Side-chain changes in a minibinder against an ABC transporter domain-containing protein

The target is an ABC transporter domain-containing protein from Streptosporangiales, possibly one domain of it: MDMTLGAGDVVEIVGPNGTGKSTLLRLLAGLLRPVRGAVEDRPPVVGYAPERFPAAQPFTVAGYLRHMAAIRKVAPGDVGEWTDRLGMDQLLGQRLPDLSKGSAHKVGLAQALLCRPGLLVLDEPFAGLDAATRAELPVVIAEVSARGGTVVVSDHQGDLRGLPGMRRYEVADRSVREAAAGTGPEPERLAVLEVDVPASEAARLARRLRADGYTVRTGLAPSVPVSGERDAPDVRDLGASDVGDSRVGPRSGEAS

The starting binder is a helical design of 64 residues: MSEEEKELEALKELLKHPELVPQIPRDVREEIFSGKDPQERAEKLLKVVREEAKKFKEKEEKER

Here is the predicted structure of the unmutated complex.
């Protein structure tokens, strides 16, 4: 399978879990050698943000980023710009092993961006980010692209939806093909959550959720989707309480 | 343990994570992995870190 990436491309890699997306990203970043074929013309400066940043290193956040900047020959001032943009100021004195998963993920993003990479490879970069950082990351990606960098992203949540000129590749068991970008992303399917709250709090919570853009019904009636249901294919097992099969998914496993 | 020893232990741990290696410049990687064991590799990396930090400090002083 051939995959051609050009300067300024923003590429989304899609596919079910376990289909080799992370392996493809590692091949593109130069972490793995291909058994067959080659990766040609990889830019000399690559930024890679793994889905799980390995935070066992006994550095503070500031110490780690300072060392990486020195190793990558990056001015110390550039570190501060990234820690500010990613909302990491309160993390700088914390030790890497003490970070939450989401905070460690920010460290992984920051270190990938330090060197103004010609190829930026991001494995699930939106996962676990606060809202402000999640909103900032597409801006960062667009900036890398605008200066001629190539950005490759795996993303299940659709946070790159709407970026102009974004390309999409599907990965299925040892194969990759370019999918049509589509005139727009698939409409988002809706789920219904029912929560029990004290009656004295219900109105306040409902106002807050509605202010955040959710449709809320209160009282004893079951909730229904806002935008009218569509009979589009759905993921079924993942959106509802019933996860009878592998799906499990979801089950039990939160992770698998 | 001394601050240098802590720094060396941190660098040893960093070098165990292959997802970080391609982000180390090629010339630095070749120098580091000429070291025979993890301690020597961390010492080579520490030397690089200190040399680069010194270069930036000198550059700032000249540009004032």
């Amino acid at each position: 399978m051939d995959m051609t990436l050009g300067a300024g491309d923003v590429v989304e890699i899609v596919g079910p879990n376990g289909t080799g997306k992370s392996t493809l990203l590692r091949l593109l970043a130069g972490l793995l050698r291909p058994v067959r074929g080659a990766v040609e013309d990889r830019p000399p400066v690559v930024g890679y943000a793994p889905e799980r940043f390995p935070a066992a290193q006994p550095f503070t956040v500031a110490g780690y980023l300072r060392h990486m900047a020195a190793i990558r020959k990056v001015a110390p001032g550039d570190v501060g710009e990234w820690t500010d943009r990613l909302g990491m100021d309160q993390l700088l004195g914390q030790r890497l092993p003490d970070l939450s998963k989401g905070s460690a993920h920010k460290v992984g993003l920051a270190q990938a961006l330090l060197c103004r990479p010609g190829l930026l490879v991001l494995d699930e970069p939106f996962a676990g980010l606060d809202a402000a950082t999640r909103a900032e990351l597409p801006v960062v990606i667009a900036e890398v692209s605008a200066r001629g960098g190539t950005v490759v992203v795996s993303d299940h949540q659709g946070d790159l939806r709407g970026l102009p000129g974004m390309r999409r590749y599907e990965v299925a068991d040892r194969s990759v093909r370019e999918a049509a970008a589509g005139t727009g992303p698939e409409p988002e399917r809706l789920a219904v959550l029912e929560v029990d709250v004290p009656a004295s709090e219900a109105a306040r919570l409902a106002r807050r959720l509605r202010a955040d853009g959710y449709t809320v019904r209160t009282g004893l009636a079951p909730s229904v989707p806002v935008s009218g249901e569509r009979d589009a294919p759905d993921v079924r097992d993942l959106g509802a309480s019933d996860v009878g099969d592998s799906r499990v998914g979801p089950r039990s496993g939160e992770a698998s | 343990m001394s601050e240098e020893e802590k720094e060396l232990e941190a660098l040893k741990e960093l070098l165990k994570h292959p997802e970080l290696v391609p982000q180390i410049p090629r010339d630095v990687r070749e120098e580091i992995f000429s070291g025979k064991d993890p301690q020597e590799r961390a010492e080579k990396l520490l030397k690089v870190v200190r040399e680069e930090a010194k270069k930036f400090k000198e550059k700032e002083e000249k540009e004032r």

The site centres on a target helix carrying Y64, H67, A70, I71 and R72. On one side lie target L31, a strand containing G47 and Y48, and a loop that includes P54 through F59. On the other lies the stretch from K73 to P76. The binder reaches these with helices 1, 2 and 4, the start of helix 3, and connecting loops.

All structures and outcomes here are model predictions, and none has been checked by experiment. Each trial is compared with the parent, meaning the best design up to that point. Changes are always made in the binder.

Trial 1. E19S and L45E go in together. Binder E19, in helix 2, lies against target Y48 and P54, while L45, in helix 4, rests on target I71. The pair is expected to weaken the complex greatly. The model cannot place this binder with confidence, so there are no new contacts to read. Shortening one side chain and putting a charge against a hydrocarbon surface could both hurt, and this trial cannot separate them. The starting design remains the parent.

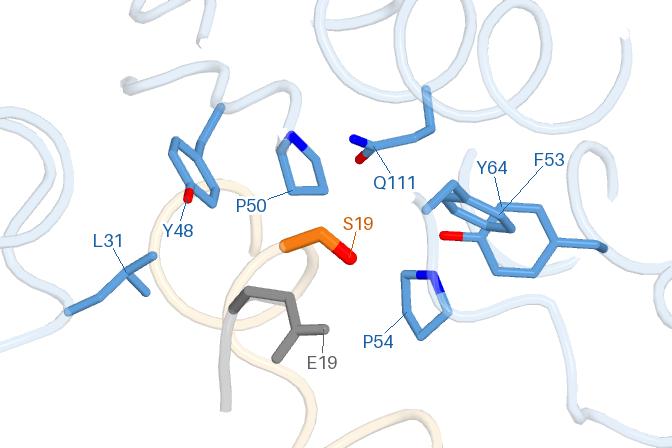
E19S with target Y48, P50, P54 and neighbours; in the close-ups the old side chain is gray, the new one orange and target residues blue. Each close-up shows one of several predicted models, with close polar atoms joined by dashes; the text goes by what most predictions agree on, which may be fewer bonds.

Trial 2. F56Y adds a hydroxyl to a helix 4 ring that covers target K73, V74, A75 and P76. This variant is predicted to bind about as tightly as the parent. Y56 keeps A75 and P76 and hydrogen bonds to the A75 backbone, but gives up K73 and V74. Binder Q23 also loses its hydrogen bond to target Q111. The gains and losses plausibly cancel, and F56 stays.

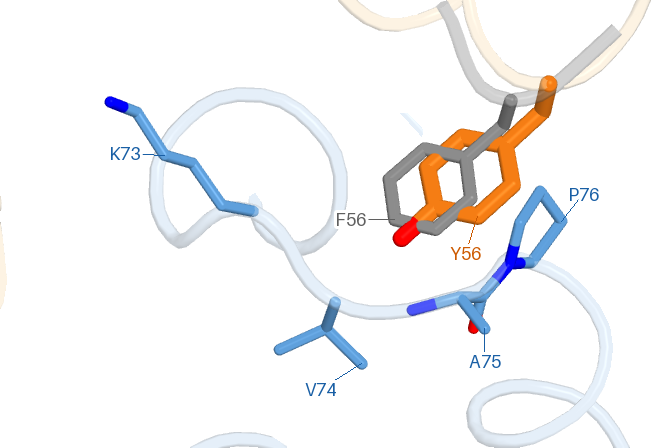
F56Y beside target K73, V74, A75 and P76.

Trial 3. E7N alters a helix 1 glutamate that both leans on target H67 and hydrogen bonds to it. Given this change, predicted binding drops. N7 makes no lasting contact with the target, and a new contact between binder L14 and target F59 does not compensate. Asparagine is one carbon shorter and uncharged, so it probably lacks the reach or the acceptor strength to hold the histidine. E7 is kept.

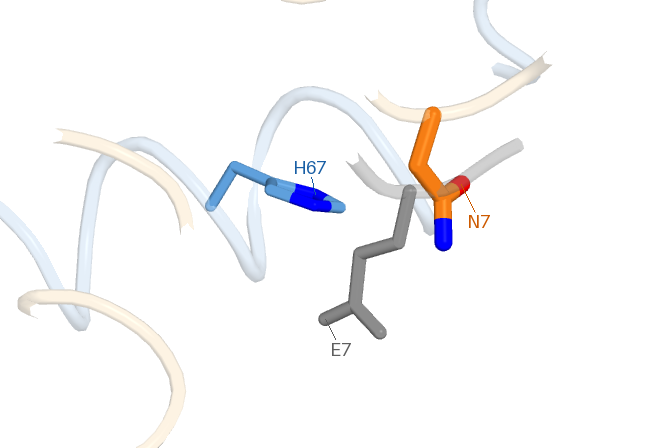
E7N next to target H67.

Trial 4. D27G removes the side chain of a helix 3 aspartate that forms a salt bridge with target K73. The variant's computed binding is weaker than the parent's. G27 has no steady partner on the target, and the bond from binder Q23 to target Q111 disappears. That bond also goes in trial 2 at no net cost, so the missing charge pair is the likelier cause, perhaps along with glycine's tendency to loosen a helix. D27 stays.

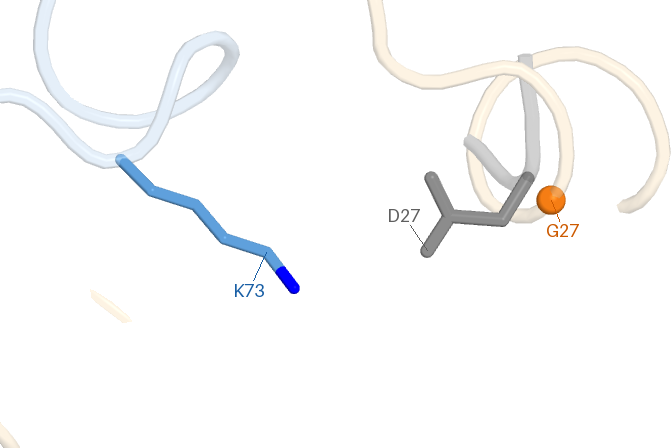
D27G next to target K73.

Trial 5. Q23E swaps an amide for a carboxylate in helix 2. Binder Q23 sits against target G47, Y48 and R72, with hydrogen bonds to the Y48 backbone, R72 and Q111; its own backbone also bonds to R72. The change is expected to weaken the complex. E23 touches only target V46, and the hydrogen bonds are gone. Binder L20 picks up target F53 and P54, while E19 leaves P54. An acid near an arginine can look attractive, but glutamine both donates and accepts hydrogen bonds, whereas charged glutamate only accepts. This spot seems to need the donor, and Q23 is retained.

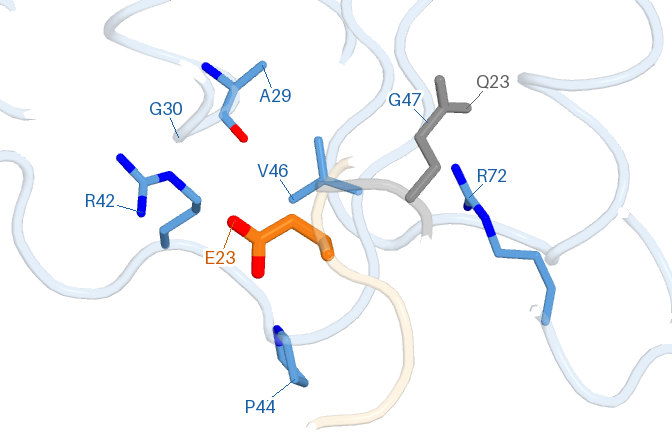
Q23E among target residues including V46, G47 and R72.

Trial 6. V49Y puts a large ring in helix 4, where the valine nestles against target H67, A70 and I71. The model has this variant binding more loosely. Y49 reaches target R66 with a hydrogen bond and still touches H67 and A70, but it loses I71. Binder L14 gains target F59. The ring is probably too big for the space valine fills, and the added bond does not make up for the poorer fit. The parent is unchanged.

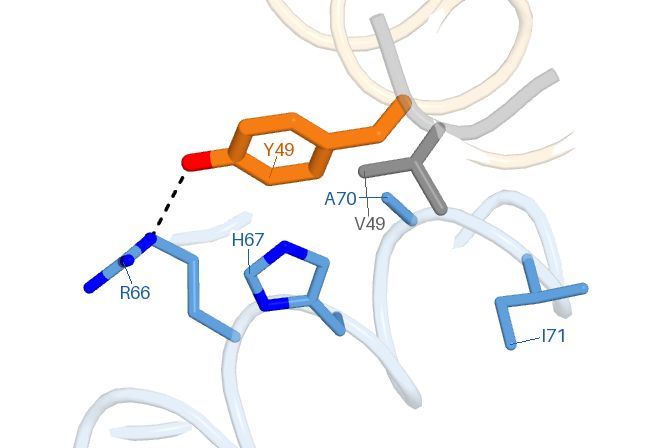
V49Y with target R66, H67, A70 and I71.

Trial 7. L11Y and L14E replace two helix 1 leucines, which contact target F59 and Y64 respectively. With both changes, predicted binding falls. Y11 keeps F59 and adds target H67, while E14 leaves Y64 to hydrogen bond with H67. Binder E7 loses its hold on that histidine, and the salt bridge from binder D27 to target K73 breaks. The new residues appear to displace an existing H67 partner while giving up a hydrophobic contact, though neither can be blamed alone. Both leucines stay.

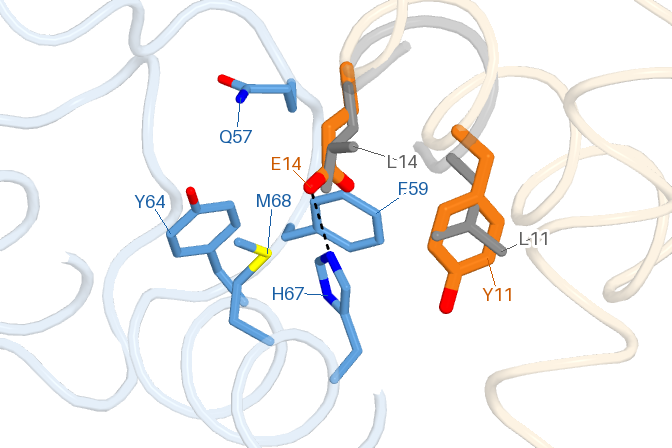
L11Y and L14E with target F59, Y64, H67 and neighbours.

Trial 8. F56R trades the ring lying over target K73 to P76 for a long, positive side chain. Modelled binding is on par with the parent's. R56 still contacts K73 and P76 and hydrogen bonds to the K73 backbone, and binder L14 gains target F59. Taken with trial 2, this suggests a tolerant position where several large side chains can lie along the surface. The change is not carried forward.

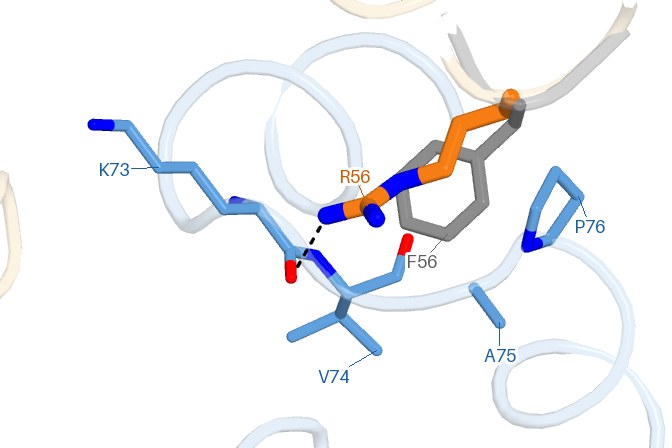
F56R beside target K73, V74, A75 and P76.

Trial 9. E52Y changes a helix 4 glutamate that lies against target A70 and K73 without forming a salt bridge. It is expected to strengthen the complex. Y52 keeps both contacts and adds hydrogen bonds to the backbone of target V74 and A75. Binder L14 gains target F59, but that also happens in trials that bring no benefit. More likely, an uncharged side chain suits the alanine and the lysine's hydrocarbon stem, with the hydroxyl's bonds possibly helping. This variant becomes the parent.

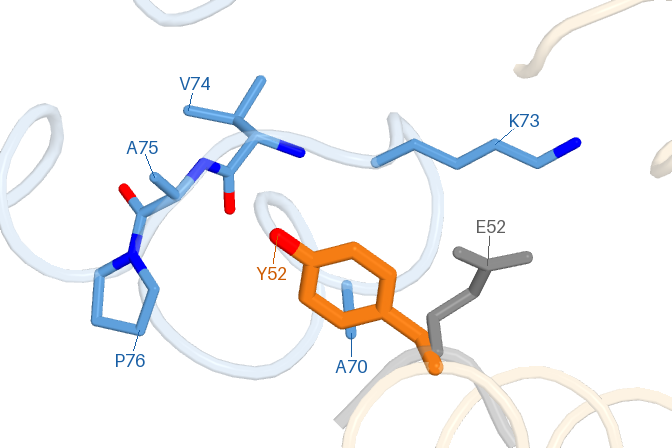
E52Y with target A70, K73, V74, A75 and P76.

Trial 10. V49I adds one carbon to the helix 4 valine, which in this parent touches target H67 and A70. The variant is predicted to bind far more loosely. I49 contacts H67, A70 and I71, but binder E7 and L11 both stop packing against H67. The contacts hardly explain so large a drop. Since tyrosine also costs predicted binding here, a reasonable inference is that there is little room beyond valine. The parent keeps V49.

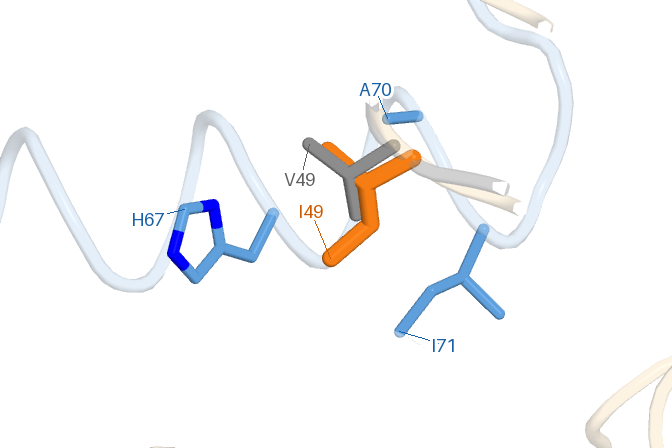
V49I against target H67, A70 and I71.

Trial 11. H17N changes the loop between binder helices 1 and 2, where the histidine touches target P54 and Q57. Predicted binding rises. N17 keeps only P54, but binder E13 gains target A56, L20 gains Y64 and V49 regains I71. Meanwhile binder L11 leaves target H67, and Q23 loses a hydrogen bond to R72. The new residue's own contacts do not explain the gain; perhaps a smaller side chain, and one well suited to turns, lets its neighbours settle closer. H17N joins E52Y in the parent.

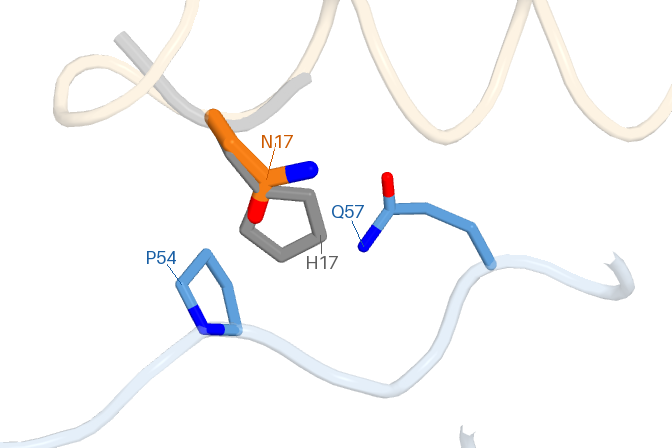
H17N near target P54 and Q57, with the old binder laid onto the new pose.

Trial 12. P22S and V49I are combined. Binder P22, in helix 2, touches target L31, and V49 now contacts target H67, A70 and I71. Computed binding is weaker than the parent's. Both new residues keep those same partners, and the only loss is packing between binder Y52 and target V74, so the contacts explain little. The result fits crowding at position 49, but serine is also a poorer match for a leucine and may contribute. Neither change is kept.

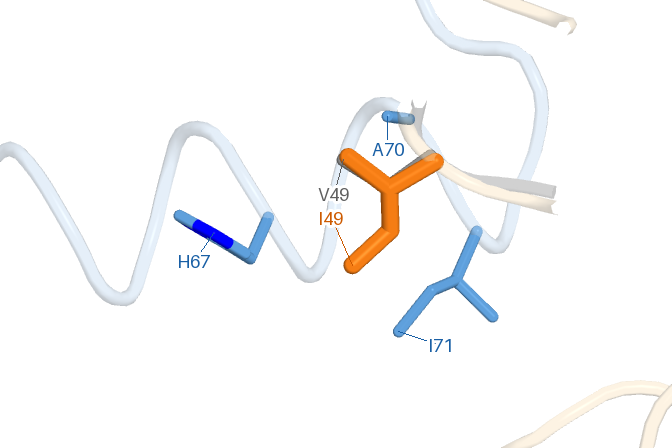
V49I, one of this trial's two changes, with target H67, A70 and I71.

Trial 13. P22V comes with Y52M. The binder's proline touches target L31, while its tyrosine lies on target A70, K73 and V74 and bonds to the V74 and A75 backbone. The pair is expected to strengthen the complex. V22 spreads over target G30, L31 and Y48. M52 keeps A70 and K73 without the backbone bonds, binder F56 takes up V74, and Q23 recovers its bond to target R72. Broader nonpolar packing at 22 is a plausible source of the gain, but neither change is tested alone. Tyrosine's hydrogen bonds do appear dispensable in this setting. Both changes enter the parent.

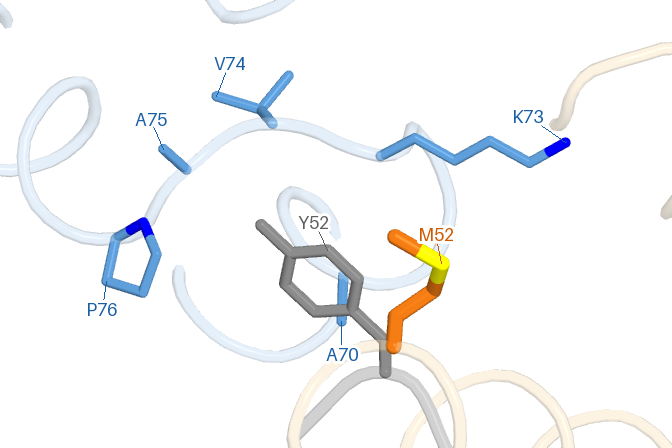
Y52M, one of this trial's two changes, with target A70 and K73 to P76.

Trial 14. E13T shortens a helix 1 residue lying along target A56, Q57 and P58. The variant is predicted to bind much like the parent. T13 keeps Q57 and P58 but not A56, while binder L11 loses target F59 and L20 loses F53. Neither residue at 13 makes a hydrogen bond or salt bridge to the target, which may be why the charge matters little. E13 remains.

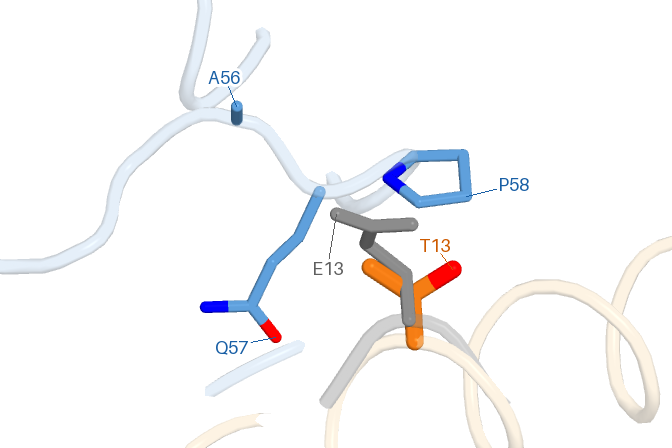
E13T alongside target A56, Q57 and P58.

Trial 15. L45E is made alone, replacing the helix 4 leucine that rests on target I71. Predicted binding drops sharply. E45 finds no stable contact, and the binder shifts on the target. Binder L11, L14 and L20 pick up target H67, Q57 and M68 respectively, while E13 loses A56 and Q57 and N17 loses P54. A carboxylate is a poor partner for isoleucine, and the leucine may also brace the binder's own fold. This change could account for much of the loss in trial 1, though E19S on its own remains untested. L45 stays.

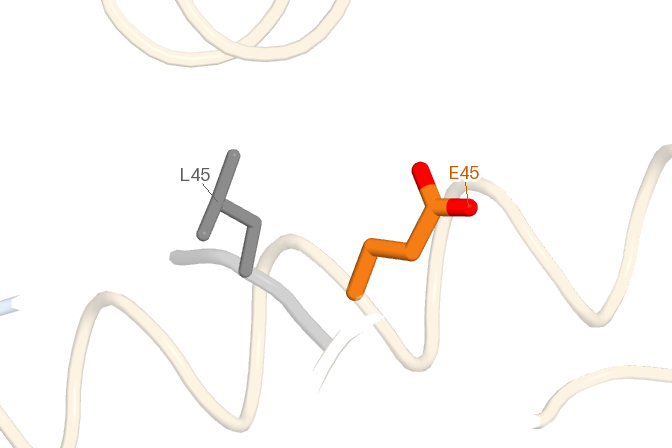
L45E, with the old binder laid onto the new pose and no target residue close enough to be drawn.

The best design overall comes from trial 13 and differs from the start by H17N, P22V and E52M, the last by way of tyrosine. It is predicted to bind far better than the starting design, with a confidently modelled interface in which binder E19 also forms a salt bridge with target R26.

Final sequence: MSEEEKELEALKELLKNPELVVQIPRDVREEIFSGKDPQERAEKLLKVVREMAKKFKEKEEKER

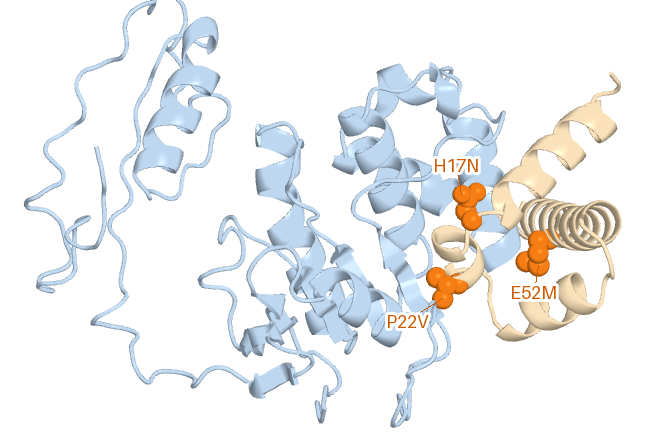
The whole final complex, with the target pale blue, the binder pale orange and the side chains that differ from the start as orange spheres.

For this target, the predictions favor a close-fitting nonpolar patch around target A70 and I71, with leucine at binder position 45 and a small valine at 49. Beside it, position 52 does better with an uncharged side chain along target A70 and K73: tyrosine improves on glutamate, and methionine works in combination with V22, which covers target G30, L31 and Y48. The leucines at binder 11 and 14, against target F59 and Y64, are favored over the polar pair tried there.

The favored polar contacts are specific: binder E7 to target H67, D27 to K73, and the Q23 amide among the Y48 backbone, R72 and Q111. Asparagine is preferred to histidine in the loop at 17, while positions 13 and 56 tolerate the alternatives tried. The predictions argue against an acid at 45 or 23, against larger side chains at 49, and against shortening and neutralizing the acids at 7 and 27. They also caution against judging a change by its new hydrogen bonds, since those at 14, 49 and 56 come with no predicted gain.